# Substitutions in a nanobody against a DUF4139 domain-containing protein

The target was the DUF4139 domain-containing protein from Candidatus Hydrogenedentes bacterium ADurb.Bin179.

Target sequence, possibly a single domain: MRLTLGKAFDVVGDRTQDDYKALGPNSHESAFTIVVRNRKDTAIKVDVVEPMPGDWTVLEESSPHVKKDARTAIFTLDVPADGEVKLSYRVRVKS

Starting nanobody, numbered sequentially: QVQLQESGGGLVQPGGSLRLSCAASGTIDSEDNMGWYRQAPGKERELVASIIIGRIILYAESVEGRFTISRDNVKNTLYLQMNSLKPEDTAMYYCRDFNSQSWGQGTQVTVSS

The predicted pose of the binder on its target:
């Protein structure tokens, strides 16, 4: 196995939950940071597909999302060559 | 060990569609990196699409807008929906789980008039 040179390992991701706040019995807010690192020598475009339960509203975001359907948000990121991009967002969910 | 089995290949006319499936046996973490590769005769195996940590999707430029990768974590199955197929998409398609470095046996896709 070689994990270099245009393989999936040339793009690395990390996801962290930054905050959680209960607002009531069926309501909460969560915040996340997703880091995408591009080890390629060319810029890339990636979609970050985030599942969303219940009735959700994005309150804060570092990059815009698209609502793909009732349960899915998609953030499209341009990641520079040999660089990284951080996506952060806060979402409120009512179930 | 993870075992992968692709299915859904076949012969299709240009402009047609196919949906490839890759069933995994054994335990695959929902955050594993997985992907689809293809290899045409006389060419190197190339990445077509990948899902990184279960959420970050990357496509080869040649298939962007036509192919869609997805994963069903309940069925432990990776999918590749291939639309607007072209003769240059003709290849053996392989599923890969990067954590275990497993490959499937491949499924042939032939796009021919």
């Amino acid at each position: 196995m070689r994990l270099t040179l245009g393989k999936a390992f040339d793009v690395v991701g990390d996801r962290t939950q930054d905050d959680y706040k209960a607002l009531g019995p069926n309501s909460h807010e969560s915040a996340f940071t997703i880091v995408v690192r591009n080890r390629k020598d060319t810029a890339i475009k990636v979609d970050v597909v985030e599942p969303m339960p219940g009735d959700w509203t994005v309150l804060e975001e570092s990059s815009p999302h698209v609502k793909k359907d009732a349960r899915t948000a998609i953030f499209t990121l341009d990641v520079p060559a040999d660089g990284e991009v951080k996506l952060s967002y806060r979402v409120r969910v009512k179930s | 060990q993870v075992q992968l089995q692709e299915s859904g290949g076949g012969l299709v006319q240009p402009g047609g569609s196919l949906r490839l499936s890759c069933a995994a046996s054994g335990t695959i973490d929902s955050e594993d990196n997985m992907g689809w590769y293809r290899q045409a005769p006389g060419k190197e195996r190339e990445l077509v699409a990948s899902i990184i940590i279960g959420r970050i999707i990357l496509y080869a430029e040649s298939v962007e807008g036509r192919f869609t990768i997805s994963r069903d974590n309940v069925k432990n199955t990776l999918y590749l929906q291939m639309n607007s197929l072209k003769p240059e998409d003709t290849a053996m398609y392989y599923c890969r789980d990067f954590n275990s470095q497993s490959w499937g046996q491949g499924t042939q896709v032939t796009v021919s008039s």

All structures and binding outcomes were predicted by computation rather than measured.

## 1. Ile53→Leu/Ile57→Pro/Phe98→Arg

Ile53→Leu/Ile57→Pro/Phe98→Arg was predicted to be highly unfavorable for binding. No reliable complex emerged. Originally, binder Ile53 had rested on target Gly13 and Asp14, binder Phe98 on target Ala8 and Phe9, and binder Ile57 had shared a backbone hydrogen bond with target Asp47. Proline, lacking an amide hydrogen, may have broken that pairing, although its effect was not isolated.

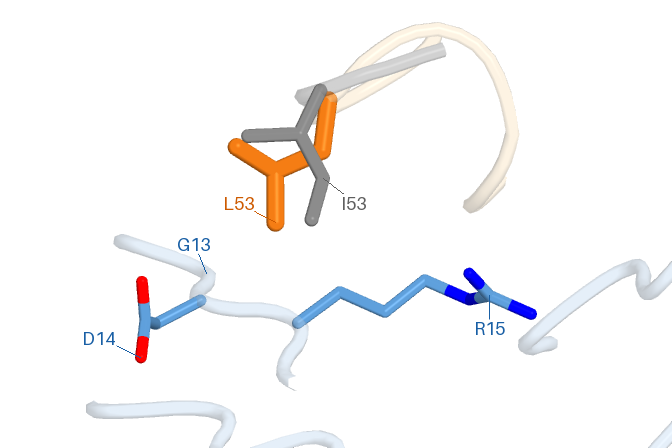
Ile53→Leu overlaid on the earlier pose near target Gly13, Asp14 and Arg15, with the old side chain gray, the new orange and target residues blue. In every panel, a dashed line is a polar contact in that particular model; the discussion ignores those that don't recur across predictions.

## 2. Arg55→Ser/Phe98→Met

With Arg55→Ser/Phe98→Met, predicted affinity slipped. In the binder's CDR2 loop, Ser55 kept the backbone bond to target Val49 but lost arginine's salt bridge to Glu50 and its packing against Arg15, Glu50 and Pro51. In CDR3, Met98 touched target Phe9 but no longer Ala8. Either loss could have mattered.

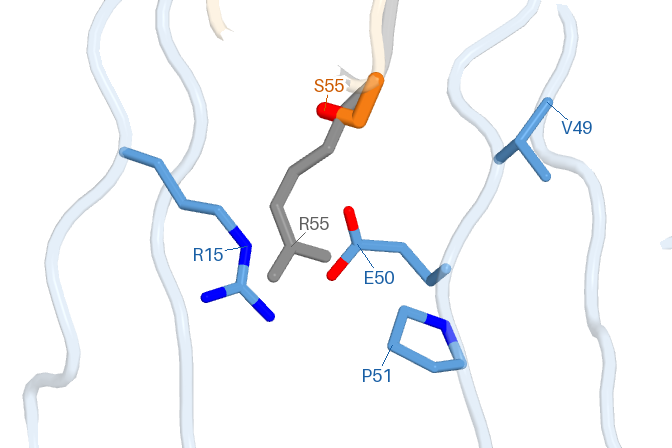
Arg55→Ser beside target Arg15, Val49, Glu50 and Pro51.

## 3. Ile57→Leu/Leu58→Val/Phe98→Arg

Introduced into the starting design, Ile57→Leu/Leu58→Val/Phe98→Arg boosted predicted binding and became the running best. Binder Leu57 added packing against target Asp47, and the smaller Val58 reached target Val11 as well as Ile44 and Valine's neighbouring strand residue Val46. Binder Arg98 lay against target Phe9 and hydrogen-bonded to the Val11 backbone.

The pose shifted, drawing binder Ile53 away from target Gly13 and Asp14 and reducing Arg55's packing on target Glu50. In exchange, binder Tyr37 hydrogen-bonded to target Asp10, binder Leu47 met target Lys40, and binder Tyr59 paired backbones with target Lys45. This longer strand pairing plausibly helped, but no single substitution could be credited.

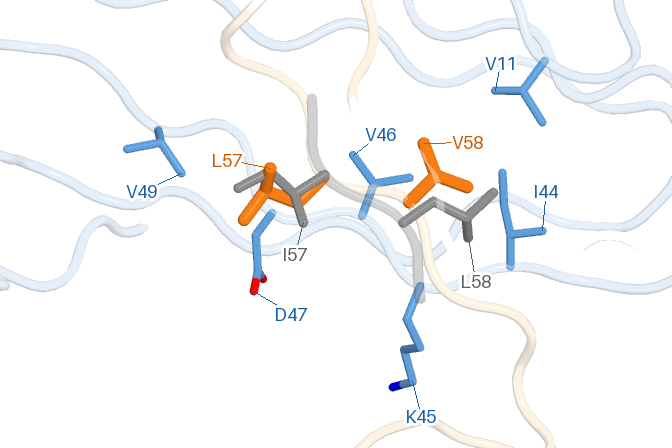
Ile57→Leu/Leu58→Val beside target Val11, Ile44, Val46, Asp47 and Val49.

## 4. Asn33→Ala/Leu57→Pro

The Asn33→Ala/Leu57→Pro variant performed far worse in prediction than the running best. It could not be placed with confidence. Binder Asn33 had made no stable contact, so the likelier cause was proline disrupting the backbone bond to target Asp47.

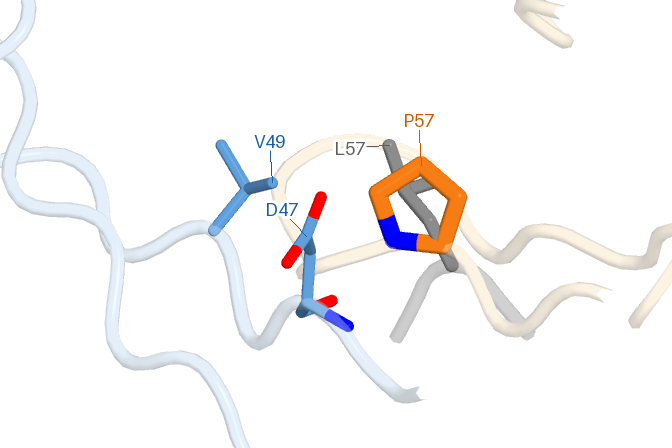
Leu57→Pro overlaid on the earlier pose near target Asp47 and Val49.

## 5. Ile56→His/Tyr59→Trp

The computed outcome for Ile56→His/Tyr59→Trp was a large loss. No dependable pose was found. Polar histidine may have suited target Val36 less than the hydrophobic isoleucine it replaced, or bulky tryptophan may have disturbed backbone pairing with target Lys45.

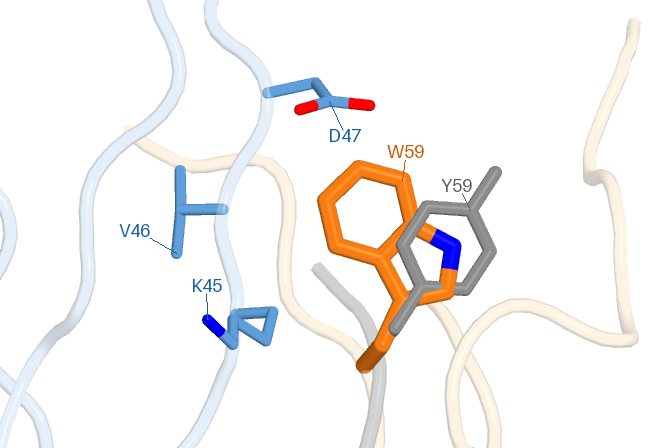
Tyr59→Trp overlaid on the earlier pose near target Lys45, Val46 and Asp47.

## 6. Leu57→Ile/Arg98→Asp

With Leu57→Ile/Arg98→Asp, the nanobody was expected to bind more loosely. Binder Ile57 kept its backbone bond to target Asp47 but stopped packing against it. Binder Asp98 still touched target Phe9 but lost the Val11 bond, consistent with a carboxylate being unable to donate one. The binder's Tyr37 and Leu47 contacts also disappeared, and extra packing around target Phe9 apparently did not compensate.

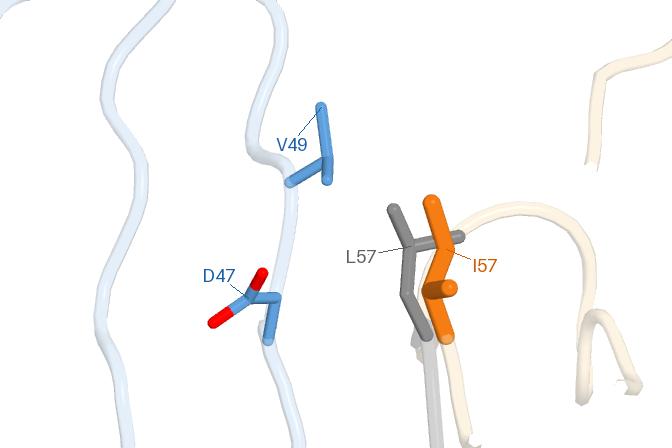
Leu57→Ile beside target Asp47 and Val49.

## 7. Arg55→Pro/Leu57→Val/Arg98→Gln

Arg55→Pro/Leu57→Val/Arg98→Gln was modelled as strongly unfavorable. No convincing complex formed. Proline removed the charge that had paired with target Glu50 and may have compromised the backbone bond to Val49, though the accompanying substitutions could also have contributed.

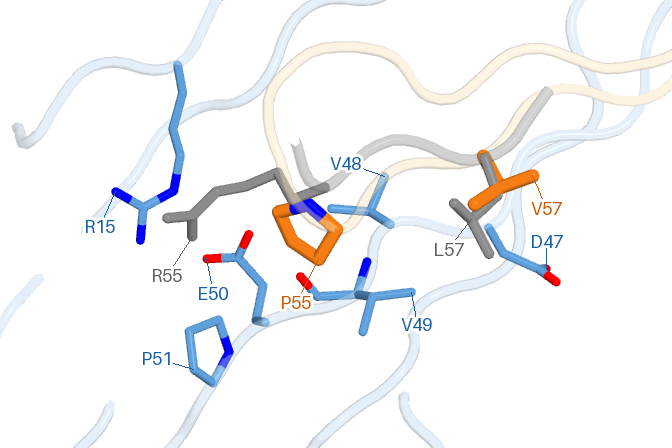
Arg55→Pro/Leu57→Val overlaid on the earlier pose near target Arg15, Asp47, Val49 and Glu50.

## 8. Arg55→His/Val58→Ala

Where Arg55→His/Val58→Ala was made, computed affinity fell. Binder His55 offered target Glu50 a hydrogen bond in place of a salt bridge, while Ala58 only grazed target Val11, Ile44 and Val46, suggesting it was too small for that hydrophobic patch. Binder Tyr37 and Arg98 also lost their contacts.

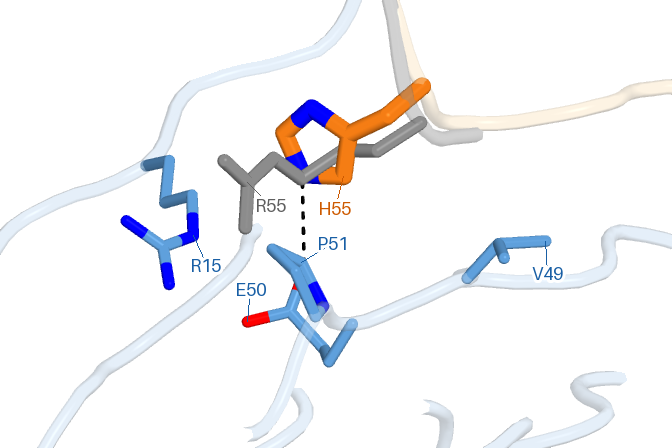
Arg55→His beside target Arg15, Val49, Glu50 and Pro51.

## 9. Asn33→Gly/Ile53→Leu

Swapped into the running best, Asn33→Gly/Ile53→Leu improved predicted binding, and both substitutions were carried forward. Binder Leu53 settled against target Asp14, which isoleucine had only brushed, perhaps because leucine branches farther from the backbone. Binder position 33, in CDR1, made no lasting contact before or after, so the contacts did not explain any contribution from glycine.

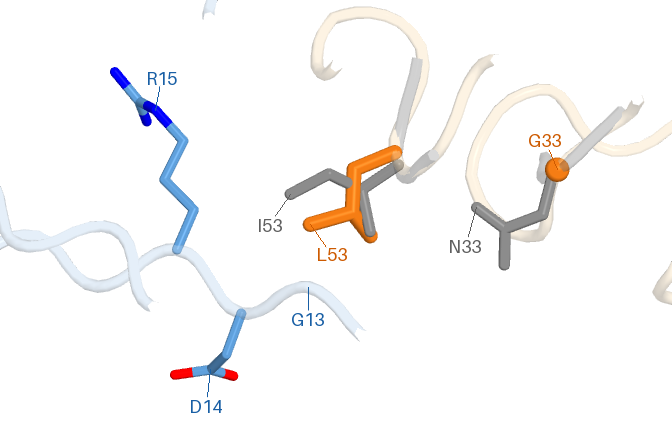
Asn33→Gly/Ile53→Leu with target Gly13, Asp14 and Arg15.

## 10. Gly33→Asn/Arg55→Thr/Arg98→Asp

The Gly33→Asn/Arg55→Thr/Arg98→Asp variant was predicted to perform worse than the running best. Binder Asn33 made no steady contact, and Thr55 kept the backbone bond to target Val49 without the Glu50 salt bridge. Hydrogen bonds from binder positions 98 and 37 to target Val11 and Asp10 also vanished, pointing again to the value of these polar contacts.

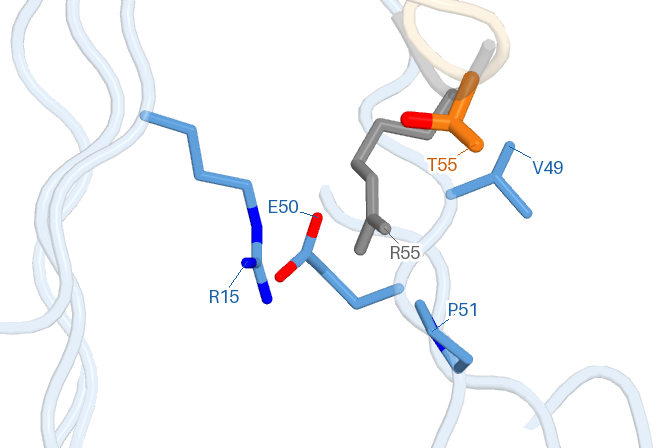
Arg55→Thr beside target Arg15, Val49, Glu50 and Pro51.

## 11. Asp32→Asn/Leu57→Ile/Val58→Leu

Relative to the running best, Asp32→Asn/Leu57→Ile/Val58→Leu gave a large predicted loss. Binder position 32 remained without stable contacts and Ile57 preserved leucine's, but Leu58 touched target Val46 instead of Val11 and Ile44. The pose shifted, and binder Tyr37, Leu47 and Tyr59 lost their contacts. Arg98 was still present, so it was evidently insufficient to hold the binder in place.

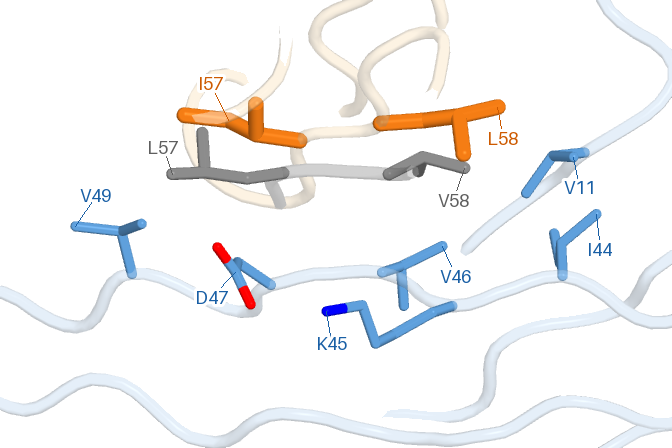
Leu57→Ile/Val58→Leu beside target Val11, Ile44, Val46, Asp47 and Val49.

## 12. Leu53→Gly/Leu57→Ile/Arg96→Lys

With Leu53→Gly/Leu57→Ile/Arg96→Lys, much looser binding was predicted. No trustworthy pose remained. Glycine removed the side chain that had met target Asp14 and may have made CDR2 too flexible. Binder Ile57 had permitted docking elsewhere and Arg96 had lacked steady contacts, but neither substitution could be excluded.

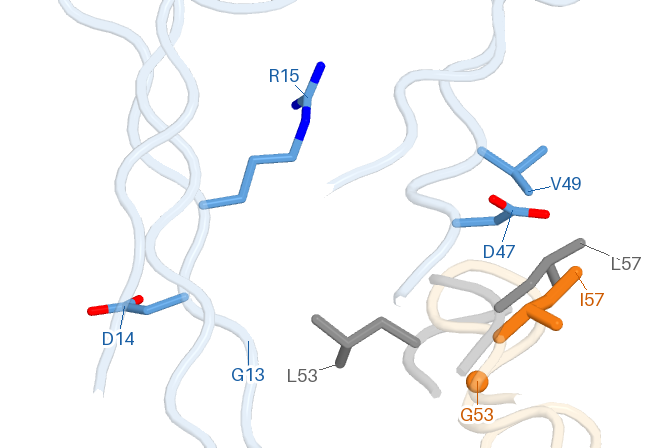
Leu53→Gly/Leu57→Ile overlaid on the earlier pose near target Asp14, Asp47 and Val49.

## 13. Arg55→Thr/Val58→Phe

Arg55→Thr/Val58→Phe was computed to be very unfavorable. Binder Thr55 lacked the salt bridge to target Glu50. Although Phe58 spread across target Val11, Lys40, Ile44 and Val46, the binder moved and shed its Tyr37, Leu47 and Tyr59 contacts. The ring may have been too large to let the strands pair fully.

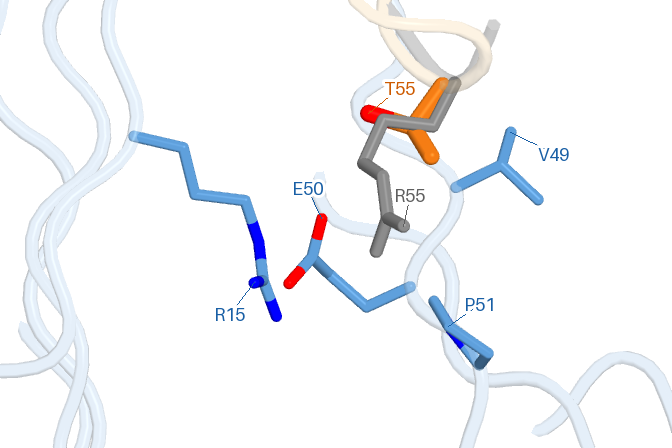
Arg55→Thr beside target Arg15, Val49, Glu50 and Pro51.

## 14. Leu57→Lys/Val58→Asn

Under Leu57→Lys/Val58→Asn, modelled affinity dropped sharply. Binder Lys57 preserved leucine's contacts, whereas Asn58 left target Val11 and Ile44 to touch Val46 and hydrogen-bond to the Lys45 backbone. The pose shifted and binder Tyr37, Leu47 and Tyr59 disengaged, possibly because asparagine competed with Tyr59 for that backbone.

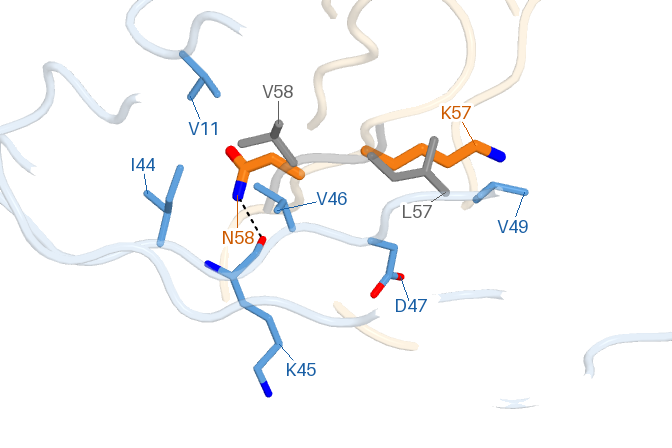
Leu57→Lys/Val58→Asn beside target Val11, Ile44, Lys45, Val46, Asp47 and Val49.

## 15. Tyr59→Asp/Arg96→Trp

Placed in the running best, Tyr59→Asp/Arg96→Trp severely impaired predicted binding. The nanobody adopted a different pose, with Asp59 no longer paired to target Lys45 and Trp96 against target Pro64, outside the earlier site. Either substitution could have driven the move.

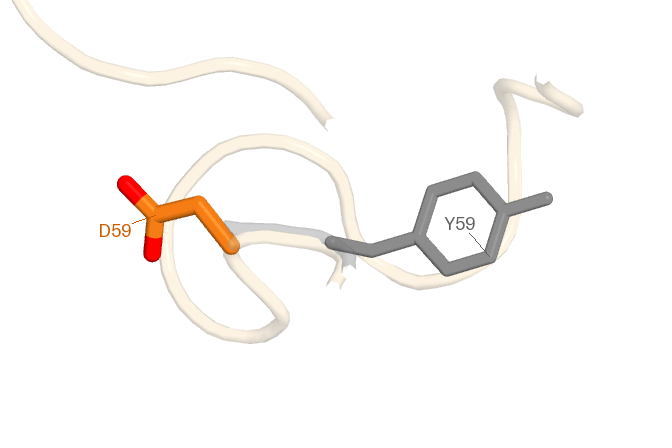
Tyr59→Asp with the old binder overlaid on the new pose and no target residue close enough to draw.

## 16. Ile52→Val/Leu57→Ile/Arg98→Asp

The Ile52→Val/Leu57→Ile/Arg98→Asp variant fared far worse in the model than the running best. Binder Val52 touched target Val12 as well as Val11, and Ile57 retained leucine's contacts, but Asp98 lost the hydrogen bond to target Val11. A shift in pose separated binder Leu47, Val58 and Tyr59 from target Lys40, Ile44 and Lys45, respectively, probably outweighing the added packing.

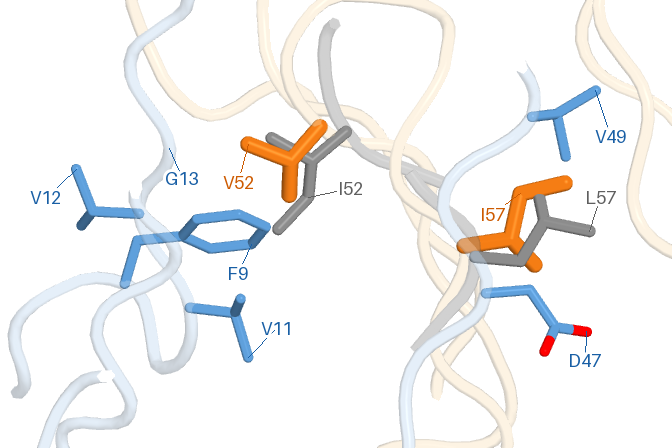
Ile52→Val/Leu57→Ile beside target Phe9, Val11, Val12, Asp47 and Val49.

## 17. Leu53→Asp/Tyr59→Glu

The predicted result of Leu53→Asp/Tyr59→Glu was a heavy loss against the running best. No reliable pose was obtained. The replaced residues had packed against target Asp14 and paired with target Lys45, so the new carboxylates may have been repelled by the target's Asp14 and Asp47.

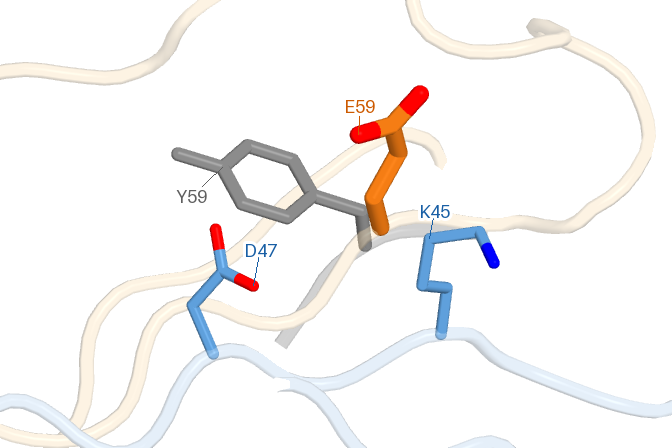
Tyr59→Glu beside target Lys45 and Asp47.

## What the predictions favored

The best design came from trial 9 and carried Asn33→Gly/Ile53→Leu/Ile57→Leu/Leu58→Val/Phe98→Arg. It was predicted to bind far better than the start, with a confidently modelled interface.

Final sequence: QVQLQESGGGLVQPGGSLRLSCAASGTIDSEDGMGWYRQAPGKERELVASIILGRILVYAESVEGRFTISRDNVKNTLYLQMNSLKPEDTAMYYCRDRNSQSWGQGTQVTVSS

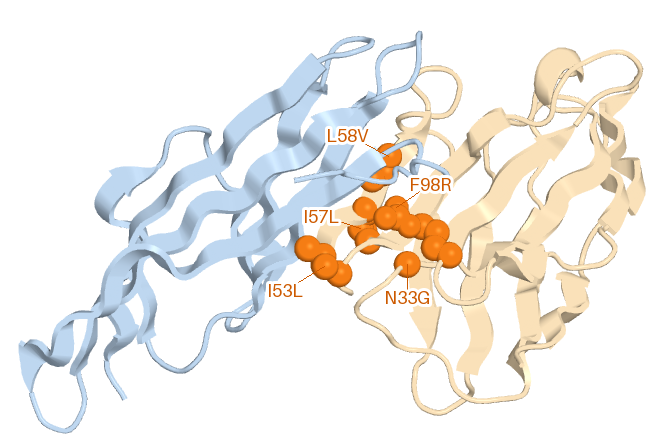
The final complex, with the target pale blue, the binder pale orange and side chains differing from the start as orange spheres.

The predictions favored a CDR2 that paired with a target strand, through backbone bonds from binder positions 55, 57 and 59 to target Val49, Asp47 and Lys45. Along it, they preferred arginine at 55 to reach target Glu50, despite nearby Arg15, leucine at 57 over target Val49, and compact, hydrophobic valine at 58 against target Val11 and Ile44. Around this core, binder Leu53 met target Asp14, binder Arg98 engaged target Phe9 and the Val11 backbone, and framework Tyr37 and Leu47 reached target Asp10 and Lys40.

Disfavored binders carried proline at 55 or 57, shorter side chains at 55, a smaller, larger or polar residue at 58, or acids at 53, 59 or 98. Because every trial combined substitutions, these individual preferences remained inferences. Overall, the predictions favored preserving the strand pairing and its flanking hydrogen bonds over adding packing at their expense.